# A minibinder against ribosomal protein eS6

The target was small ribosomal subunit protein eS6 from Natrialbaceae.

Target sequence: MASFTVVVGDPESGSTYQLEAEEQDANRFIGKSIGEEVDGGAVGLDGYTLEITGGSDDAGRPLSPDVGGPNLEEVLMKEQQVGYRPNRKGERRRITVRGREVSDAVAQINAAIVAHGSDDVDELLSSDDE

Starting binder sequence: RNLKEFVWFAVNAAKLLDYEDYEKARKIARNMFDSLIEKGLPPPFYTKKQLEIFFEMLEEEGVDFEVFSSDKTDYLLVRVDFN

The predicted pose of the binder on its target:
């Protein structure tokens, strides 16, 4: 029985919403990967289209677009300078990530609105319990 | 303050647009920053300017964060720690 917290962001406004998908609605995410689309009806956003942008498991390990499948993998990544300010090169770090495919191991899915429906998000969510 | 210890999110830098008006990007980045700090919600960046301003906001507020890149693609993994 799958259950996800689905964090939906609207890139046009910067607003974000913490939503839930359970049981049949959660199954609509299973097997999809970062970059794929899901009908917004799965989280109460009828008429919207969402794109999976990321996520994390219940231990806080992030999903990575570069790793296939749903399983854990250690990746070597480079720490970057932030803010485009002058700095020395960062060290490479081993990071445990999960593959890009959503499975029941995932706890949180991050998604972005890629097509808006006719109703406002706030209006749709105020008619739901959450 | 939100109750999370940290949050991870990915940014696909190759999909970010190169240009956006600064004032518009700043307003959007502020909404993203507020949602992250207040609720721990990962931001949905659309432009490089939004991302830059967001990171500046994290620095100005003294929020601990780390940014990692892949040799294979243009995505970033970002970890933000909440004190």
């Amino acid at each position: 029985m799958a259950s996800f917290t689905v964090v939906v962001g609207d890139p046009e406004s910067g607003s974000t919403y913490q939503l839930e998908a359970e049981e049949q609605d959660a199954n609509r995410f299973i097997g999809k990967s970062i970059g794929e689309e899901v009908d917004g009806g799965a989280v109460g956003l009828d008429g919207y289209t969402l794109e999976i942008t990321g996520g994390s498991d219940d231990a806080g390990r992030p999903l990575s677009p570069d790793v296939g499948g749903p399983n854990l993998e250690e990746v070597l990544m480079k720490e970057q300078q932030v803010g485009y300010r002058p700095n020395r090169k960062g060290e490479r770090r081993r990071i445990t990530v999960r593959g890009r495919e959503v499975s029941d191991a995932v706890a949180q899915i991050n998604a972005a609105i890629v097509a808006h429906g006719s109703d406002d998000v706030d209006e749709l969510l105020s008619s739901d319990d959450e | 303050r939100n109750l999370k210890e940290f949050v991870w999110f990915a940014v696909n830098a190759a999909k970010l647009l190169d240009y956006e008006d600064y004032e518009k990007a700043r307003k959007i980045a502020r909404n993203m920053f507020d949602s992250l700090i207040e609720k721990g919600l990962p931001p949905p960046f659309y432009t490089k300017k939004q991302l830059e301003i967001f990171f500046e906001m994290l620095e100005e507020e003294g929020v601990d964060f780390e940014v990692f890149s892949s040799d294979k693609t243009d995505y970033l993994l970002v970890r933000v720690d909440f004190n």

Every structure described here, and every gain, loss or tie, was computed rather than measured.

1. For the binder carrying F6→S + T73→S, predicted association was strongly disfavored relative to the starting design, which remained the working design. On the binder's first strand, F6 had rested against target G60, where serine made no lasting contact. Loop residue S73 kept the hydrogen bond to target D66 but lost threonine's packing. Both swaps removed nonpolar surface, a plausible shared cost.

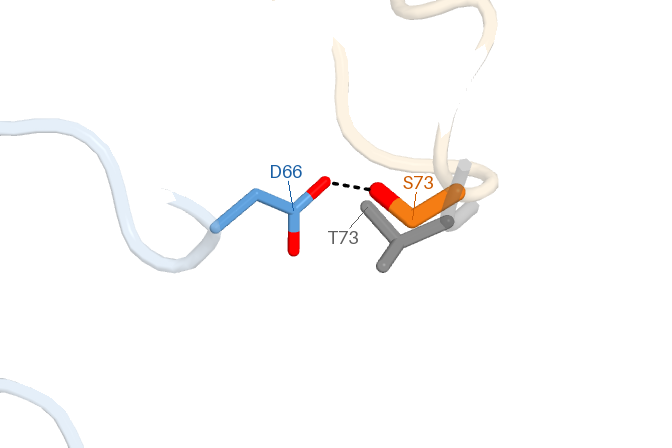
T73→S beside target D66, with the old side chain gray, the new one orange and target residues blue. Throughout, dashed lines are the polar contacts of just the one model drawn; the text goes by what most predictions agree on, which may be fewer bonds.

2. For the N31→H + Y75→W + L77→F candidate, binding was expected to be weaker than the working design's. In the binder's first helix, histidine gave up asparagine's hydrogen bond to the backbone of target S13. On the third strand, W75 lost tyrosine's hydrogen bond to target S64, while F77 left target P62 for S64 and P65. The larger rings apparently did not repay what they displaced.

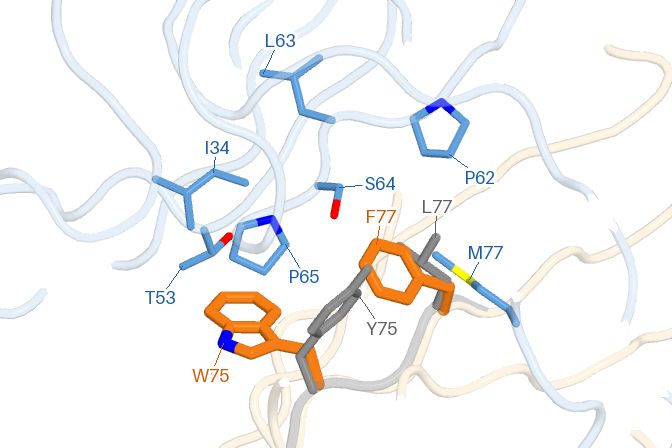
L77→F and Y75→W near target I34, P62, S64, P65 and M77.

3. Under Y46→N + S70→T, the modelled interface became stronger, and this candidate became the working design. Both positions lay in binder loops. Asparagine met target P11, as tyrosine had. Threonine preserved serine's hydrogen bond to target D66 and also touched M77. Adding a methyl group while keeping the hydroxyl may have helped, although neither swap was tested alone.

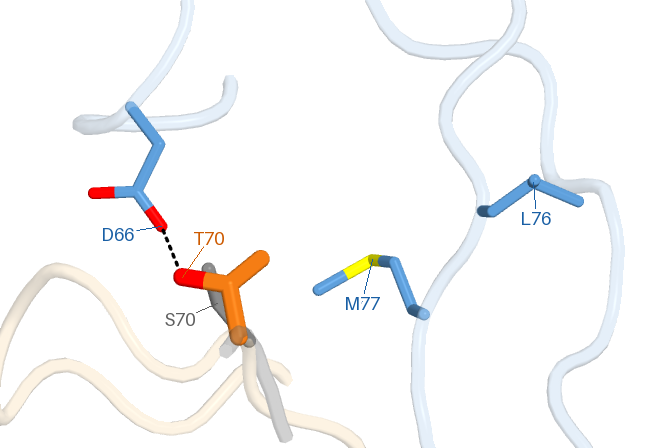
S70→T near target D66 and M77.

4. Following F55→W + E66→H, the binder was predicted to hold the target about as tightly as the working design, which was retained. In the second helix, tryptophan covered target V82, as phenylalanine had. On the second strand, binder E66 had formed a salt bridge with target R93 while sitting near the like-charged E79. Histidine exchanged both for a hydrogen bond to E79, possibly an even trade.

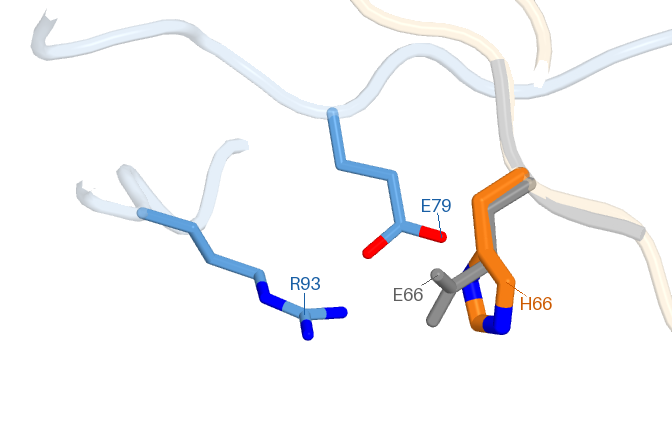
E66→H beside target E79 and R93.

5. With E66→K + D71→E + T73→Y, computed association was much less favorable than the working design's. Lysine lay against target E79 without forming a salt bridge, and the bridge to R93 disappeared. In the binder's loop, E71 lost aspartate's salt bridge to target R92, and Y73 lay on target P65 and D66 without threonine's hydrogen bond. The combined loss of polar partners probably mattered.

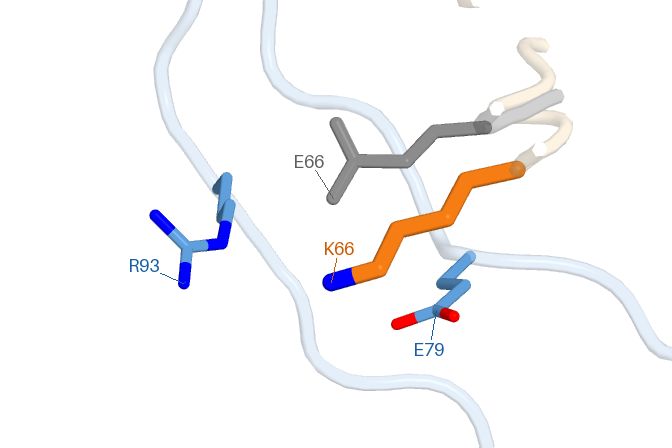
E66→K beside target E79 and R93.

6. The F65→L + S69→P candidate was expected to bind far more weakly than the working design. On the binder's second strand, leucine lost phenylalanine's contact with target V82. S69 had hydrogen-bonded to target Q80 and paired backbone to backbone with K78. Proline, which has neither a hydroxyl nor an amide hydrogen, kept neither bond. The binder also shifted position, consistent with disrupted strand pairing.

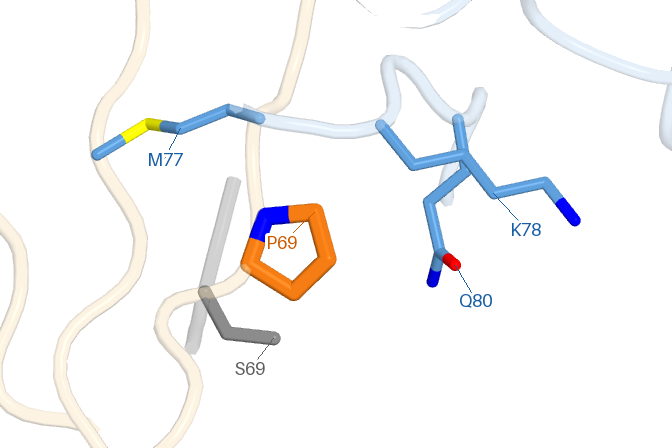
S69→P near target K78 and Q80.

7. Under P42→D + E66→R, the predicted interface weakened. Binder loop residue P42 had nestled against target V7 and N110; aspartate hydrogen-bonded to N110 but abandoned V7. Arginine formed a salt bridge with target E79 but brought its positive charge close to R93. With both charges on the target here, reversing the binder's charge seemed merely to move the repulsion.

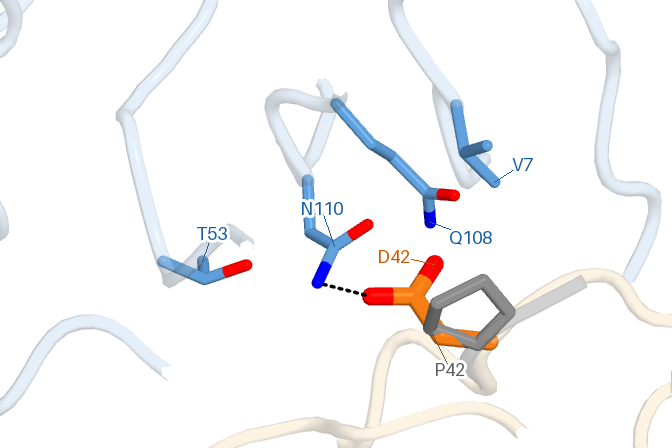
P42→D near target V7 and N110.

8. Following I28→L + L41→K, the binder was predicted to bind much less tightly. Leucine at 28 still touched target S13, but N31 and M32 in the same binder helix lost their hold on target S13 and G14. In the following loop, lysine kept leucine's contacts with target V7 and T16 and bonded to the T16 backbone, but lost Q18. A loosened helix or a charge beside valine could each have contributed.

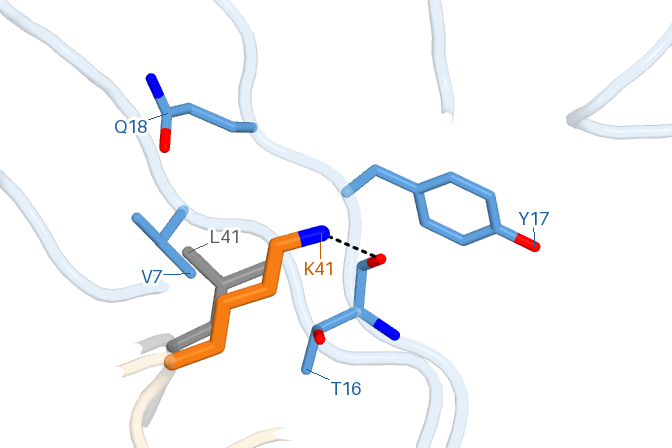
L41→K near target V7, T16 and Q18.

9. For the binder carrying A10→N + P44→T + N46→Y, computed association was favored, making it the new working design. On the first strand, A10 had only grazed the target, whereas asparagine hydrogen-bonded to the backbone of target T53 and L63. Loop residue T44 touched target G9 and A112, in place of proline's broader footprint, and Y46 stayed on target P11. The amide's reach to the backbone offered a likely, though not isolated, explanation.

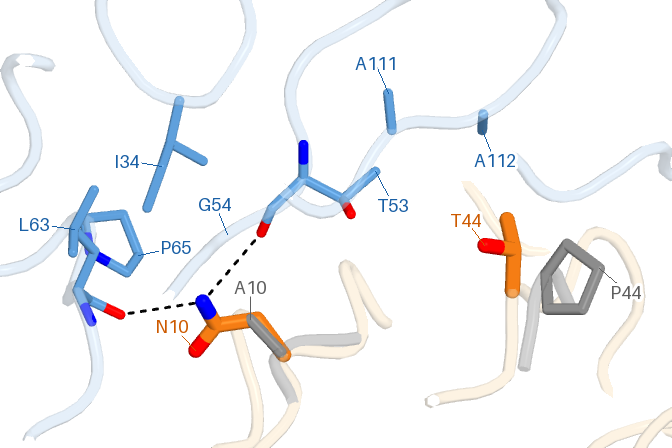
P44→T and A10→N near target T53, L63 and A112.

10. For the L41→I + E59→T + K72→F candidate, binding was expected to be weaker than the working design's. Isoleucine, branching nearer the backbone than leucine, retained target T16 but missed V7 and Q18. Binder T59, in the second helix, lost an already marginal contact, and loop residue F72 gave up lysine's contact with target D66. All three side chains engaged the target less than their predecessors.

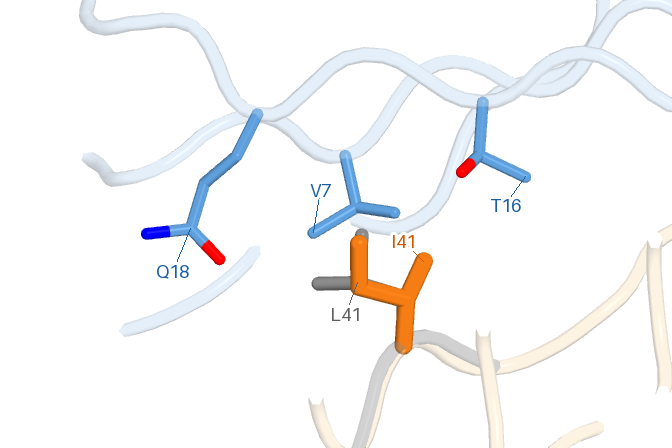
L41→I near target V7, T16 and Q18.

11. Under M32→F + Y46→N, the predicted interface became far weaker, and the binder could not be placed reliably on the target. Binder M32 had lain against target G14, and Y46 against P11. Since N46 had been accommodated earlier, suspicion fell on a rigid ring crowding the glycine, but no dependable contacts were available to confirm this.

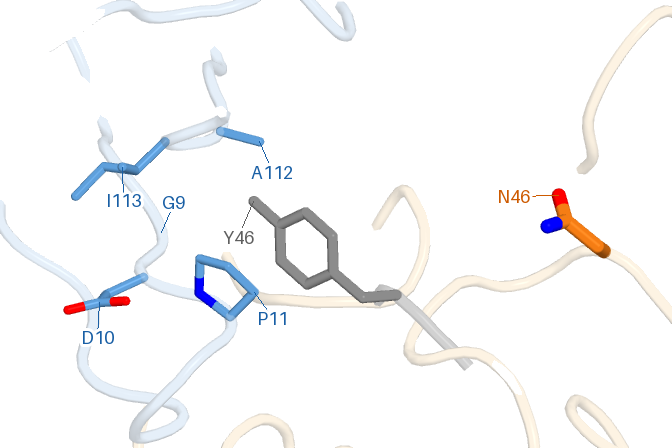
Y46→N near target P11, with the candidate laid onto the earlier design's pose.

12. Following I28→V + S35→N + P42→H, the binder was predicted to bind much less tightly than the working design. In its first helix, the shorter valine kept target S13 but lost E12, while N35 gained a hydrogen bond to the target's G14 backbone and contact with T16. Histidine met target V7 and N110, as proline had. These contacts did not explain so large a decline.

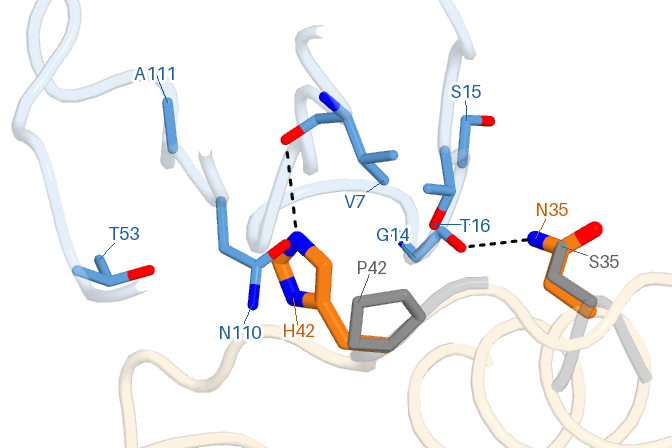
P42→H and S35→N near target V7, G14, T16 and N110.

13. With T44→A + Y46→N, predicted association was favored over the working design's, and both swaps were carried forward. Alanine kept threonine's contacts with target G9 and A112, and asparagine kept tyrosine's with P11. Elsewhere, binder W8 gained a hydrogen bond to the backbone of target G60, and binder M32 formed a backbone bond with target G14. Smaller loop residues may have let the binder settle closer.

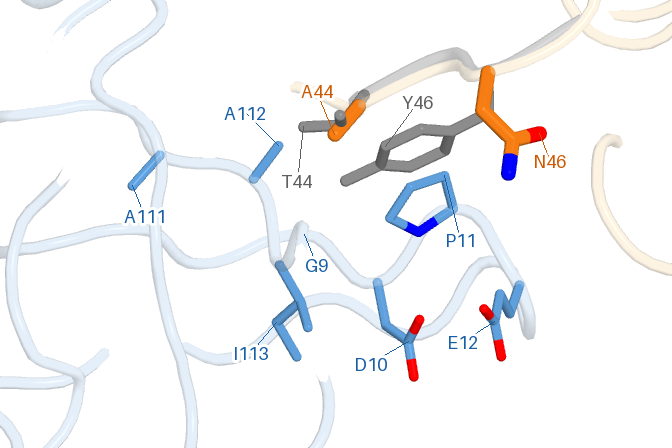
T44→A and Y46→N near target G9, P11 and A112.

14. For the T70→R + Y75→V candidate, expected binding was on par with that of the working design, which stayed in place. Arginine hydrogen-bonded to the backbone of target D66 and reached V75 as well as M77. The binder's new valine kept target P65 but lost tyrosine's contact with I34. A longer reach at one position may have offset a shorter one at the other.

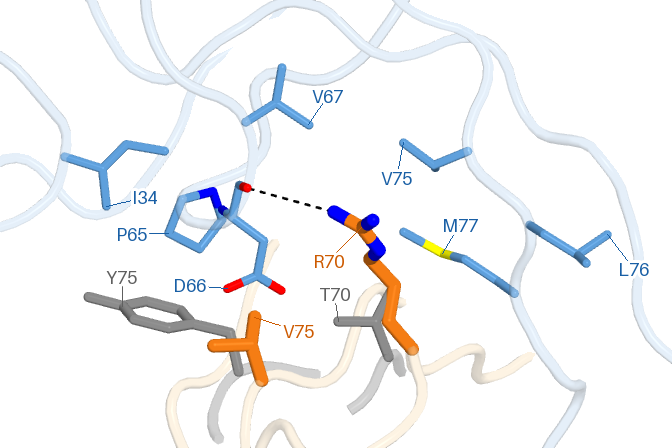
T70→R and Y75→V near target I34, P65, D66, V75 and M77.

15. Under K4→R + K48→S + F55→Y, the modelled interface became neither stronger nor weaker, and the swaps were not kept. Near the binder's N-terminus, arginine turned a glancing contact with target Q108 into a hydrogen bond. Position 48 remained disengaged, and Y55 covered target V82, again suggesting tolerance for different aromatic rings. The bonds from binder W8 and M32 to the target backbone disappeared, perhaps cancelling any gain.

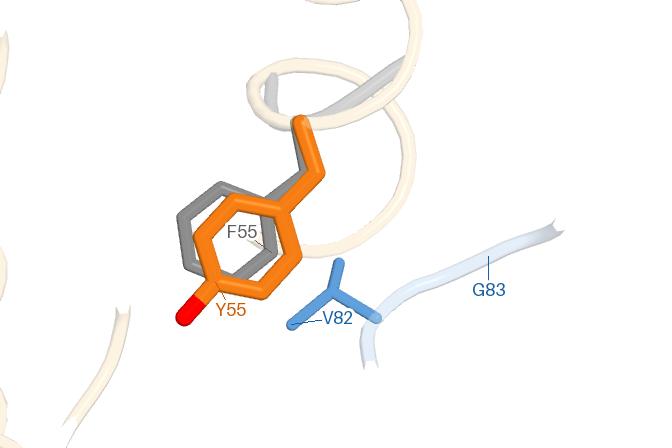
F55→Y beside target V82 and G83.

16. Following I28→W + E66→W, the binder was predicted to bind less tightly than the working design. W28 added target P11 to isoleucine's contacts with E12 and S13. W66 only brushed target E79 and R93, forfeiting the salt bridge. The hydrogen bonds from binder W8 and M32 were lost too, suggesting that the added bulk disturbed the fit.

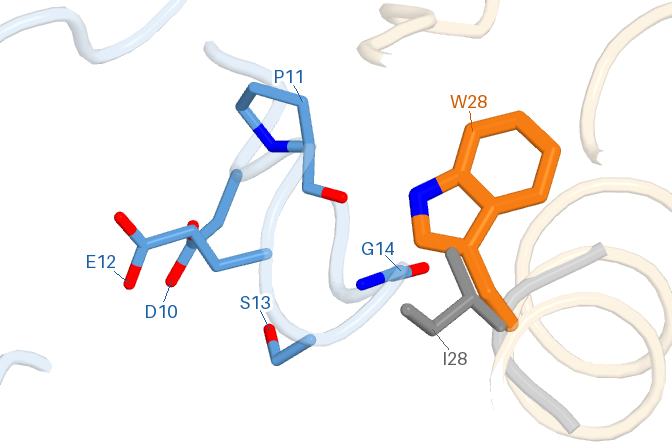
I28→W near target P11, E12 and S13.

17. For the binder carrying F9→Y + L77→G, computed association was strongly disfavored. On the first strand, F9 had scarcely reached target N110, and tyrosine made no stable contact. Glycine removed the leucine that had lain against target P62 and M77, and the same W8 and M32 bonds vanished. An emptied hydrophobic site and a more flexible strand were plausible causes.

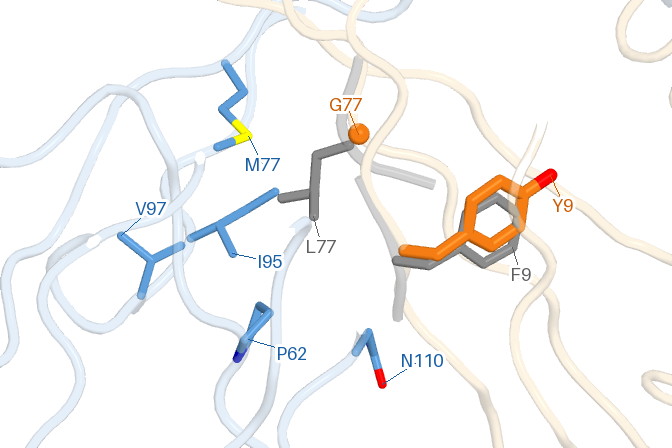
L77→G and F9→Y near target P62, M77 and N110.

18. The Q50→L + E59→Y candidate was expected to bind about as well as the working design, and was not adopted. In the binder's second helix, leucine could not reproduce glutamine's hydrogen bond to the backbone of target P11. Tyrosine lay against target R85, where glutamate had only skimmed V82. The loss and the gain may have balanced.

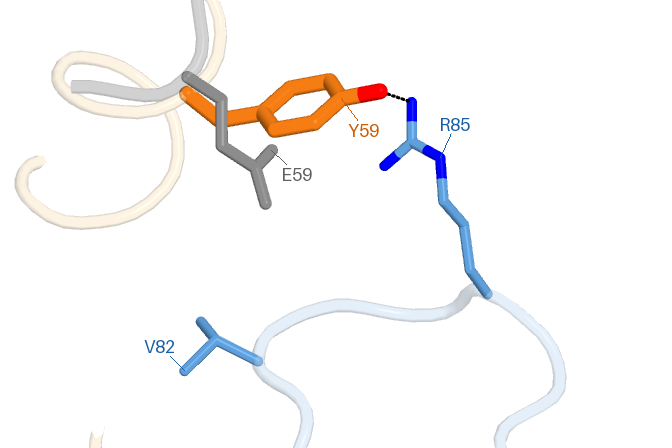
E59→Y near target V82 and R85.

The best design overall was candidate 13, which differed from the start by A10→N + P44→A + Y46→N + S70→T. It was predicted to bind far better than the starting design, with a confidently modelled interface.

Final binder sequence: RNLKEFVWFNVNAAKLLDYEDYEKARKIARNMFDSLIEKGLPPAFNTKKQLEIFFEMLEEEGVDFEVFSTDKTDYLLVRVDFN

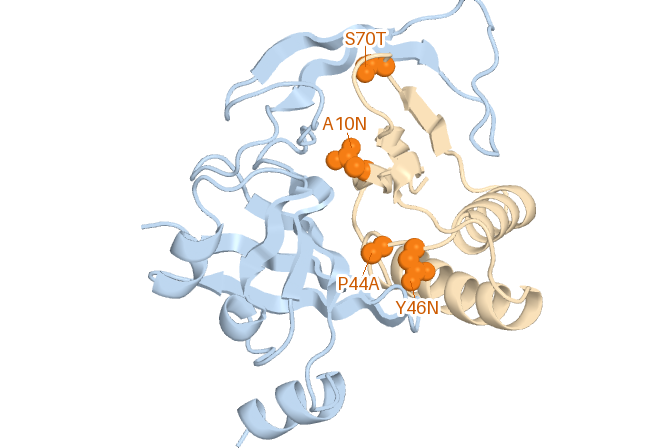
The final complex, with the target pale blue, the binder pale orange and side chains that differ from the start as orange spheres.

The predictions favored a binder that hydrogen-bonded to the target's backbone. Binder V67 and S69 paired with target Q80 and K78, N10 reached T53 and L63, W8 reached G60, and N31 and M32 held S13 and G14. Nonpolar contacts surrounded these bonds: binder F6 on target G60, L41 and P42 on V7, an aromatic 55 and F65 on V82, F68 on M77 and I95, and L77 on P62 and M77. The best model had compact residues at binder positions 44 and 46, threonines at 70 and 73 bonded to target D66, and glutamate at 66, although histidine there appeared tolerable.

The predictions argued against proline in the pairing strand, stripping the side chains at binder positions 6 or 77, a ring at 32, positive charge at 66, and replacing I28, L41 or P42. Because every swap was made alongside others, these preferences remained inferences from combinations.